Recognition of a high-potential iron-sulfur protein by a designed nanobody

The target was the high-potential iron-sulfur protein of Allochromatium vinosum, a small bacterial electron carrier.

Target sequence: SAPANAVAADDATAIALKYNQDATKSERVAAARPGLPPEEQHCANCQFMQADAAGATDEWKGCQLFPGKLINVNGWCASWTLKAG

Starting nanobody (VHH): EVQLVESGGGVVQPGRSLRLSCAASGFTFEFYAMHWVRQAPGKGLEWIGYIFLRGITDYNPSLKSLVTISRDDSTNTLYLQMNSLRAEDTAIYYCAKDEEPGAIYRGVEDLAYWGKGTLVTVSS

Predicted structure:
């Protein structure tokens, strides 16, 4: 289940950035962010994901855009940017 | 209606500093990456850098040591601090934004809204 500090659906930043904890329900196809096909874009491969955040699990990680909160690694938002490799 | 209005340009001597401002309205400023771009006489557009949520910045490597971008979300204002100005810094300076919140810069072609620019002339 989602941790207590997971980004909430009504979080103002989440709404503005079109974050969805399930990338398959997101607007990633319409957004067409470069670097990978939309169906391959997830928080897990995003530049802003933070693996070592407090309370992180395999499924729930930190994100630079949501200080103090956790995002789902299978999520997506409009700021998705391919992690440099 | 999105409006971006640059100010602070003018004639300055080489070696001096100058701070440009961009007043923004018509959108939720804090959720957009905001950019500075310049165009020297007879030259193409040169991206300077952006500032986004949480103070995330990125700069053109050739200009990184000369410029600092900041923002004040309480006044919807974007700033460009330029130091040690040279004659080659003479240009029209524009602020710009992406069409959608959260978008991250991939080229000047992706910048949907532009101000009219402010002229900076660096001359003795």
């Amino acid at each position: 289940s989602a941790p207590a500090n997971a980004v909430a659906a009504d979080d103002a930043t989440a709404i503005a950035l079109k974050y969805n904890q399930d990338a398959t329900k997101s607007e990633r196809v319409a957004a067409a962010r470069p670097g990978l096909p939309p169906e391959e874009q997830h928080c897990a491969n995003c530049q802003f994901m933070q693996a070592d955040a407090a309370g992180a699990t395999d499924e729930w990680k930190g994100c630079q855009l949501f200080p103090g909160k956790l995002i789902n690694v299978n999520g997506w938002c409009a700021s998705w940017t391919l992690k440099a490799g | 209606e999105v409006q971006l209005v640059e100010s602070g340009g003018g004639v300055v001597q080489p070696g001096r500093s100058l701070r440009l401002s961009c007043a923004a309205s018509g959108f939720t400023f804090e959720f957009y990456a905001m950019h500075w771009v310049r165009q020297a006489p007879g030259k193409g557009l040169e991206w300077i850098g952006y500032i986004f949520l949480r103070g995330i910045t990125d700069y053109n490597p050739s200009l990184k040591s000369l410029v600092t971008i900041s923002r004040d979300d309480s006044t919807n204002t974007l700033y460009l601090q330029m130091n040690s100005l040279r004659a080659e810094d003479t240009a029209i300076y524009y602020c710009a934004k992406d069409e959608e919140p959260g978008a991250i810069y991939r080229g000047v072609e992706d910048l949907a809204y532009w101000g009219k620019g402010t002229l900076v002339t660096v001359s003795s």

The site on the target combined a helical stretch around Thr13, Ala16 and Leu17 with loops bearing nonpolar Phe48, Leu65 and Pro67, polar Gln64 and Ser79, and positively charged Arg33. The nanobody faced it with all three binding loops, CDR1 to CDR3. Residues are numbered sequentially along each chain, without an antibody numbering scheme.

All structures and binding effects described here were predicted rather than measured. Each mutant was made from, and compared with, the best design up to that point, called the parent sequence, and only favorable mutations were carried forward.

1. The first mutant had tryptophan in place of Arg106, a CDR3 residue that rested against the target's Pro34. The mutation was computed to be roughly neutral and was not kept. The indole only grazed Pro34, and the binder's Ile56 lost contact with target Gln64. The original packing against this proline therefore seemed to contribute little.

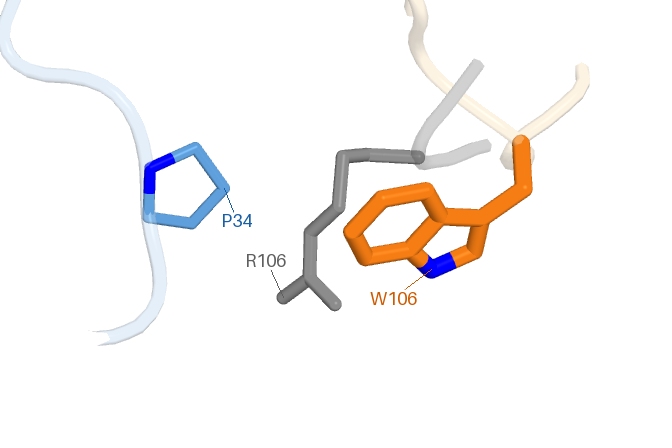
Tryptophan (orange) in place of Arg106 (gray), with the target's Pro34 in blue. The close-ups each come from a single predicted structure, whose polar contacts are dashed; the description keeps to bonds found in a majority of the models.

2. In CDR2, alanine was put in place of Arg54, which hydrogen-bonded to the target's Thr13 and Leu65 backbone and lay against Leu65 and Pro67. The computed effect was about neutral, so arginine stayed. Alanine merely brushed target Gln64 and Pro67, but the binder's Phe31 reached target Ala12, and its Tyr105 gained packing and a hydrogen bond with target Arg33. These gains may have offset the loss.

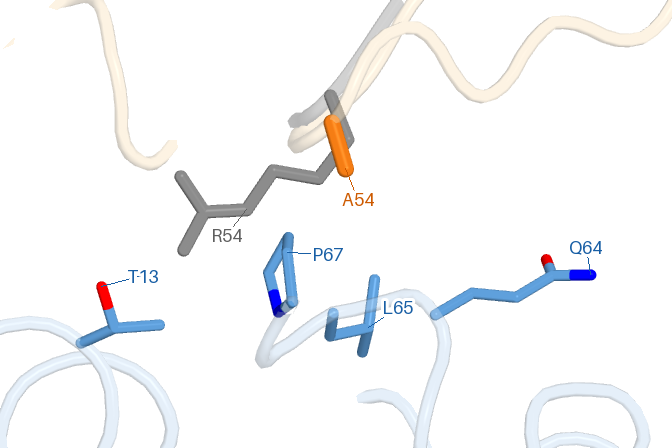
Alanine in place of Arg54, with target Thr13, Gln64, Leu65 and Pro67.

3. Arginine in place of Phe31 removed a CDR1 ring that lay on the target's helical Thr13 and Ala16. This was computed to be unfavorable. The arginine made only glancing contact with target Ala12, and the binder's Arg54 lost its hydrogen bond to Thr13. A flexible, charged chain was probably a poor match for the methyl groups of this patch.

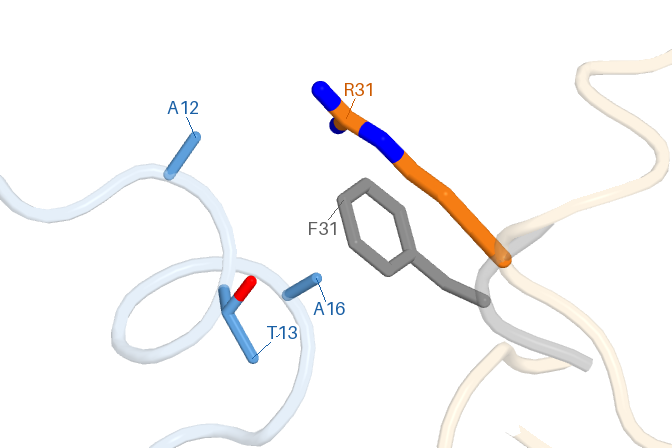
Arginine in place of Phe31, with target Ala12, Thr13 and Ala16.

4. Alanine in place of Phe31 reduced the side chain covering target Thr13 and Ala16 to a methyl group. The mutation was computed to be strongly unfavorable. Alanine scarcely reached the target's Ala16 and Leu17, and a new contact between binder Tyr105 and target Pro34 did not compensate. The position appeared to need enough bulk to cover the helix.

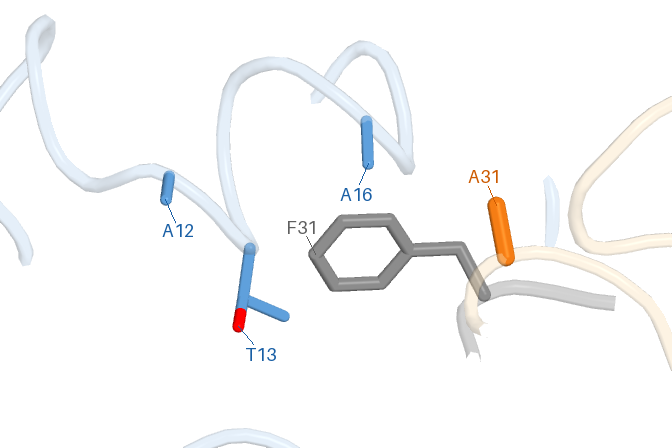
Alanine in place of Phe31, with target Ala12, Thr13 and Ala16.

5. This mutant carried isoleucine in place of Arg54, which spanned the target's Thr13, Leu65 and Pro67. It was computed to be highly unfavorable. Isoleucine leaned on target Gln64 instead, while the binder's Phe52 and Ile56 parted from target Ser79 and Gln64, respectively. Since alanine had been tolerated, lost hydrogen bonds could hardly be the whole cause; the β-branched side chain may have disturbed its CDR2 neighbors.

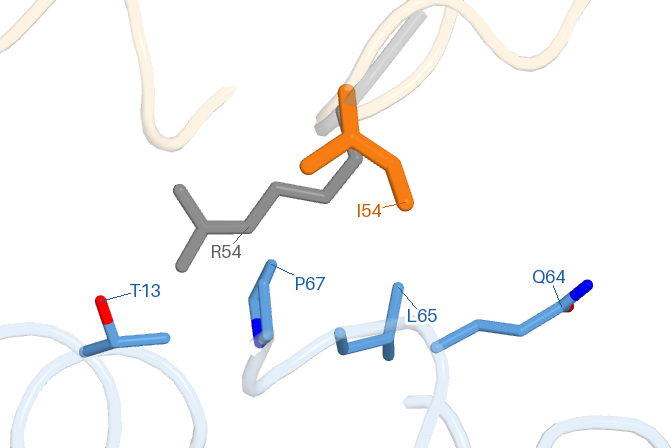
Isoleucine in place of Arg54, with target Thr13, Gln64, Leu65 and Pro67.

6. Histidine in place of Phe31 exchanged the ring on target Thr13 and Ala16 for a smaller, more polar one. The computed outcome was unfavorable. Histidine retained only the Ala16 contact, although hydrogen bonds appeared from binder Tyr50 to target Gln47 and from binder Arg106 to the backbone of target Ala31. Together, the mutants at this position suggested that both size and nonpolar character mattered.

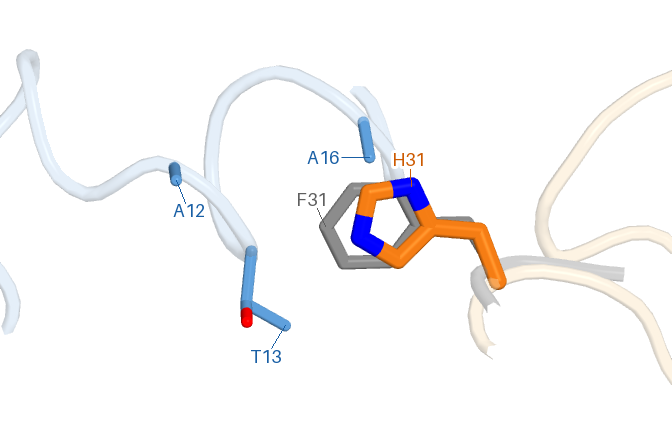
Histidine in place of Phe31, with target Ala12, Thr13 and Ala16.

7. Glycine was introduced in place of Asp110, a CDR3 residue without lasting contact with the target. The mutation was computed to be favorable and entered the parent sequence. Glycine also stayed clear of the target, but the binder's Tyr105 now hydrogen-bonded to target Arg33 and met Pro34. The benefit was presumably indirect, perhaps because a freer backbone or the loss of a charge let CDR3 settle differently.

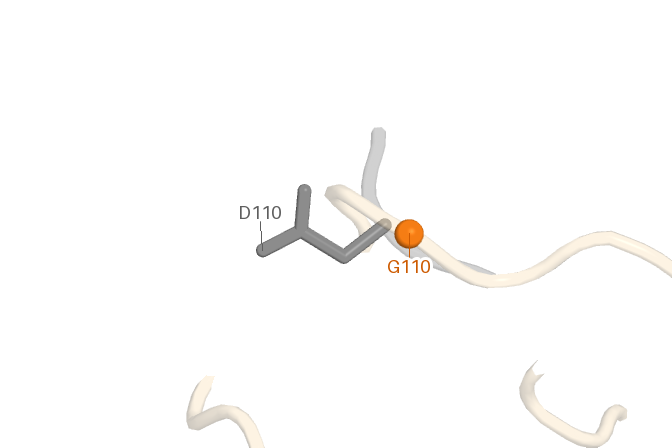
Glycine in place of Asp110, with no target residue near enough to be drawn.

8. Glycine in place of Arg54 removed the side chain that engaged target Thr13, Leu65 and Pro67. This was computed to be unfavorable. The glycine backbone hydrogen-bonded to target Gln64, while target Arg33 traded its salt bridge with binder Glu100 and its hydrogen bond with binder Tyr105 for a bond to the backbone of binder Ile104. Being more flexible than alanine, glycine may have loosened CDR2 and shifted the interface.

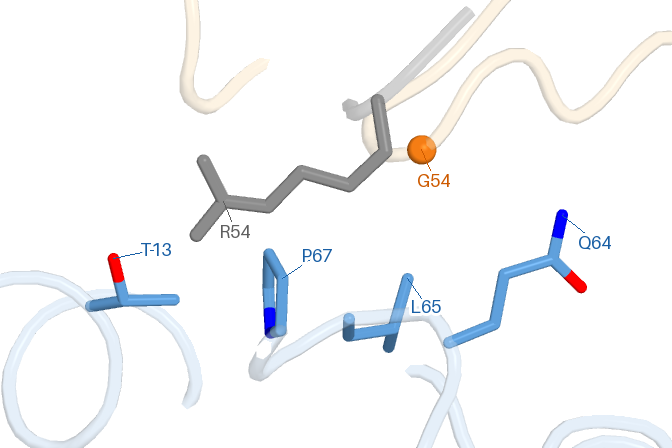
Glycine in place of Arg54, with target Thr13, Gln64, Leu65 and Pro67.

9. Tryptophan in place of Leu53 enlarged a CDR2 side chain that touched the target's Leu17. The mutation was computed to be strongly unfavorable. No reliable arrangement of the complex emerged, so there were no contacts to explain the result. One possibility was that the indole did not fit the space available to leucine.

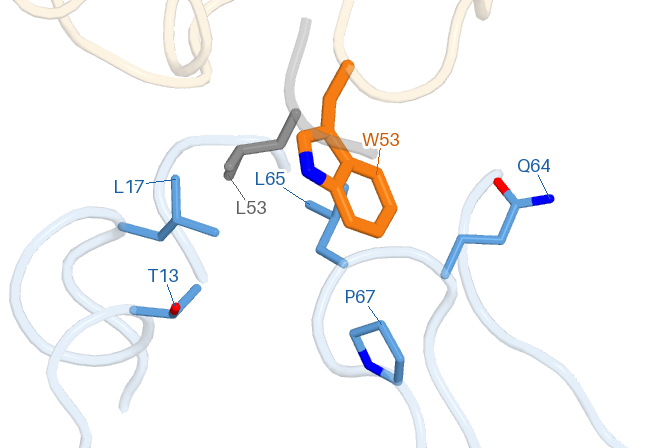
Tryptophan in place of Leu53, with target Thr13, Leu17, Gln64, Leu65 and Pro67.

10. Leucine was tried in place of Arg54, which combined hydrogen bonds to target Thr13 and Leu65 with packing against Leu65 and Pro67. The exchange was computed to be unfavorable. Leucine preserved the packing but not the hydrogen bonds, and the binder's Glu100 switched its salt bridge from target Arg33 to Lys18. Nonpolar contact alone apparently did not reproduce the fit of arginine.

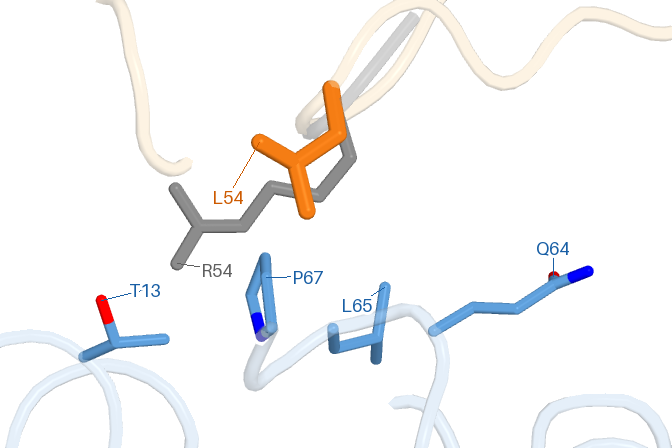
Leucine in place of Arg54, with target Thr13, Gln64, Leu65 and Pro67.

11. In CDR3, leucine in place of Ile104 moved the branch point of a side chain lying against the target's Phe48 and Ser79. Computed to be favorable, this mutation joined Gly110 in the parent sequence. Leucine kept the same partners, while binder Phe31 gained target Ala12 and binder Phe52 took over from Leu53 in contacting target Leu17. A better match of shape may have seated the whole nanobody a little differently.

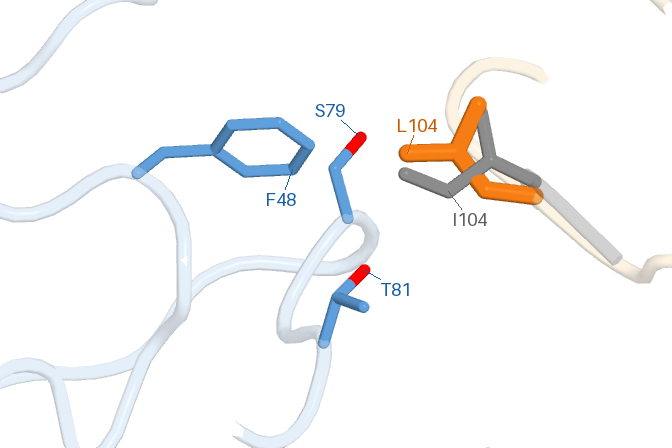
Leucine in place of Ile104, with target Phe48, Ser79 and Thr81.

12. Tyrosine in place of Arg54 put an aromatic ring at the position that contacted target Thr13, Leu65 and Pro67. The result was computed to be unfavorable. The ring lay against Leu65 and Pro67 without replacing the hydrogen bonds. Binder Phe52 also left target Ser79, and binder Tyr105 left target Arg33 and Pro34, suggesting that the rigid ring was accommodated at a cost elsewhere.

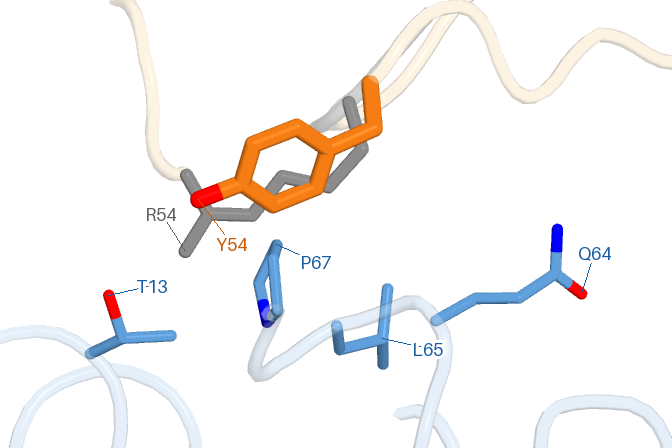
Tyrosine in place of Arg54, with target Thr13, Gln64, Leu65 and Pro67.

13. This mutant had isoleucine in place of Phe52, the CDR2 ring that touched the target's Leu17, Leu65 and Ser79. It was computed to be unfavorable. Isoleucine met target Phe48 instead, and the binder's Leu53 picked up Leu17 and Leu65. These aliphatic side chains probably filled the space less well than the broad ring had.

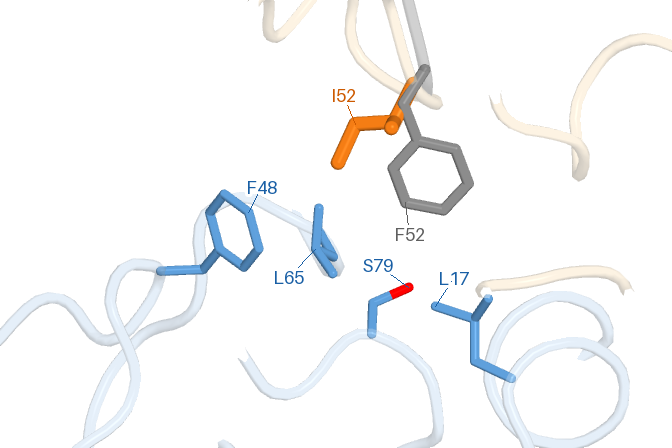
Isoleucine in place of Phe52, with target Leu17, Phe48, Leu65 and Ser79.

14. Asparagine in place of Arg54 shortened the polar side chain that reached target Thr13, Leu65 and Pro67. The computed effect was unfavorable. Asparagine stayed against Pro67 and hydrogen-bonded to the backbone of target Gln64, but the binder's Phe52 and Leu104 both lost target Ser79. Bonding to a different partner may have drawn the loops out of position.

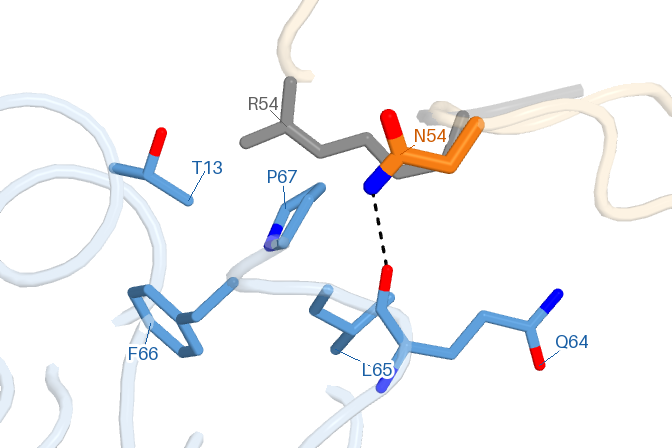
Asparagine in place of Arg54, with target Thr13, Gln64, Leu65, Phe66 and Pro67.

15. Glutamate was put in place of Tyr105, a CDR3 residue that hydrogen-bonded to the target's Arg33 and rested on Pro34. The mutation was computed to be slightly unfavorable. Glutamate formed a salt bridge with Arg33 but gave up Pro34, and binder Leu104 lost target Ser79. The ion pair perhaps did not quite repay the lost packing and the cost of stripping water from a carboxylate.

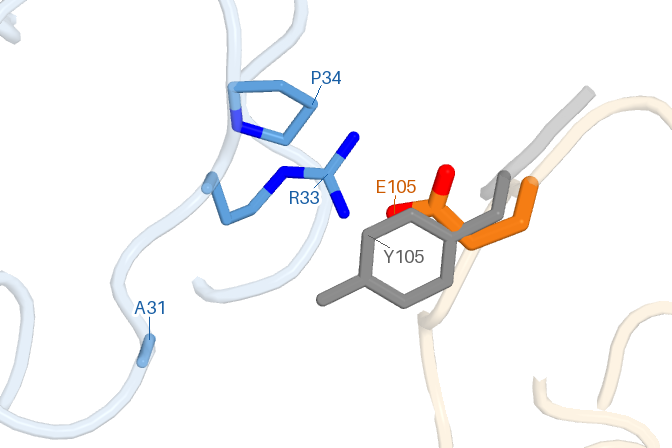
Glutamate in place of Tyr105, with target Ala31, Arg33 and Pro34.

16. Lysine in place of Glu30 reversed the charge of a CDR1 residue that had no persistent partner on the target. This was computed to be unfavorable. Lysine found no partner either, yet the binder's Arg54 lost its hydrogen bonds to target Thr13 and Leu65, along with its packing against Leu65. Glu30 may have helped to position that arginine, whereas a positive charge could have repelled it.

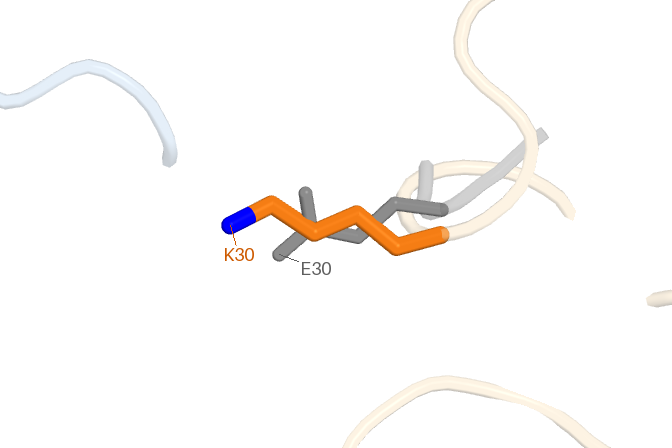
Lysine in place of Glu30, with no target residue near enough to be drawn.

17. Glycine in place of Asp98 altered a residue near the start of CDR3 that made no sustained contact with the target. The mutation was computed to be slightly favorable and was kept. Glycine added no contact, and the binder's Tyr105 lost its hold on target Arg33 and Pro34. The contacts thus did not explain the gain, and they cast doubt on Tyr105 as the source of the earlier benefit from Gly110.

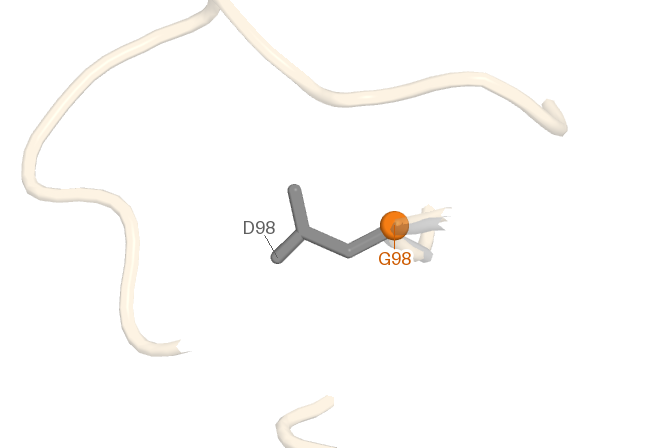
Glycine in place of Asp98, with no target residue near enough to be drawn.

The best design carried glycine in place of Asp98, leucine in place of Ile104 and glycine in place of Asp110. It was computed to be far more favorable than the starting nanobody, and its interface was predicted with confidence.

Final sequence: EVQLVESGGGVVQPGRSLRLSCAASGFTFEFYAMHWVRQAPGKGLEWIGYIFLRGITDYNPSLKSLVTISRDDSTNTLYLQMNSLRAEDTAIYYCAKGEEPGALYRGVEGLAYWGKGTLVTVSS

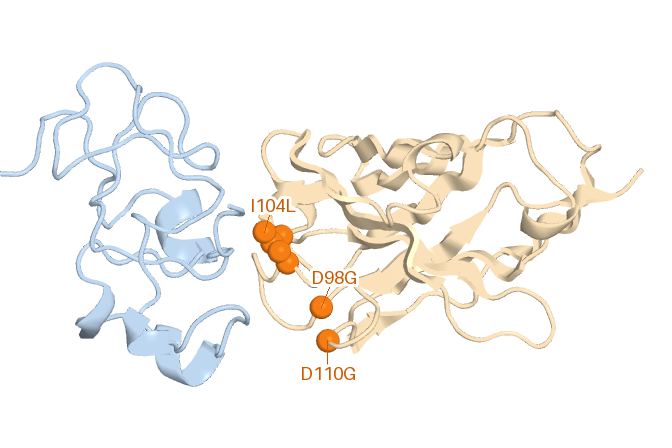
The final complex, with the target in pale blue, the binder in pale orange and the side chains that differ from the start as orange spheres.

Against this target, the predictions favored a largely nonpolar binding surface. The binder's position 31 was best served by a large nonpolar ring over target Ala12, Thr13 and Ala16, and position 52 by a ring spanning target Leu17, Leu65 and Ser79. Leucine was preferred to isoleucine at position 104, which met target Phe48 together with binder Ile56. At position 54, arginine supplied hydrogen bonds as well as packing, and only alanine, tried in the starting sequence, matched it. A salt bridge from binder Glu100 to target Arg33 and a backbone hydrogen bond from binder Gly102 to target Ser79 completed the interface, although positions 56, 100 and 102 were never mutated.

Away from the contact surface, the predictions favored glycine over aspartate at binder positions 110 and, slightly, 98. They disfavored small or polar residues at 31, isoleucine at 52, tryptophan at 53, lysine at 30 and most replacements at 54, especially isoleucine. Glutamate at 105 was mildly disfavored despite its salt bridge, a reminder that an added contact need not improve predicted binding.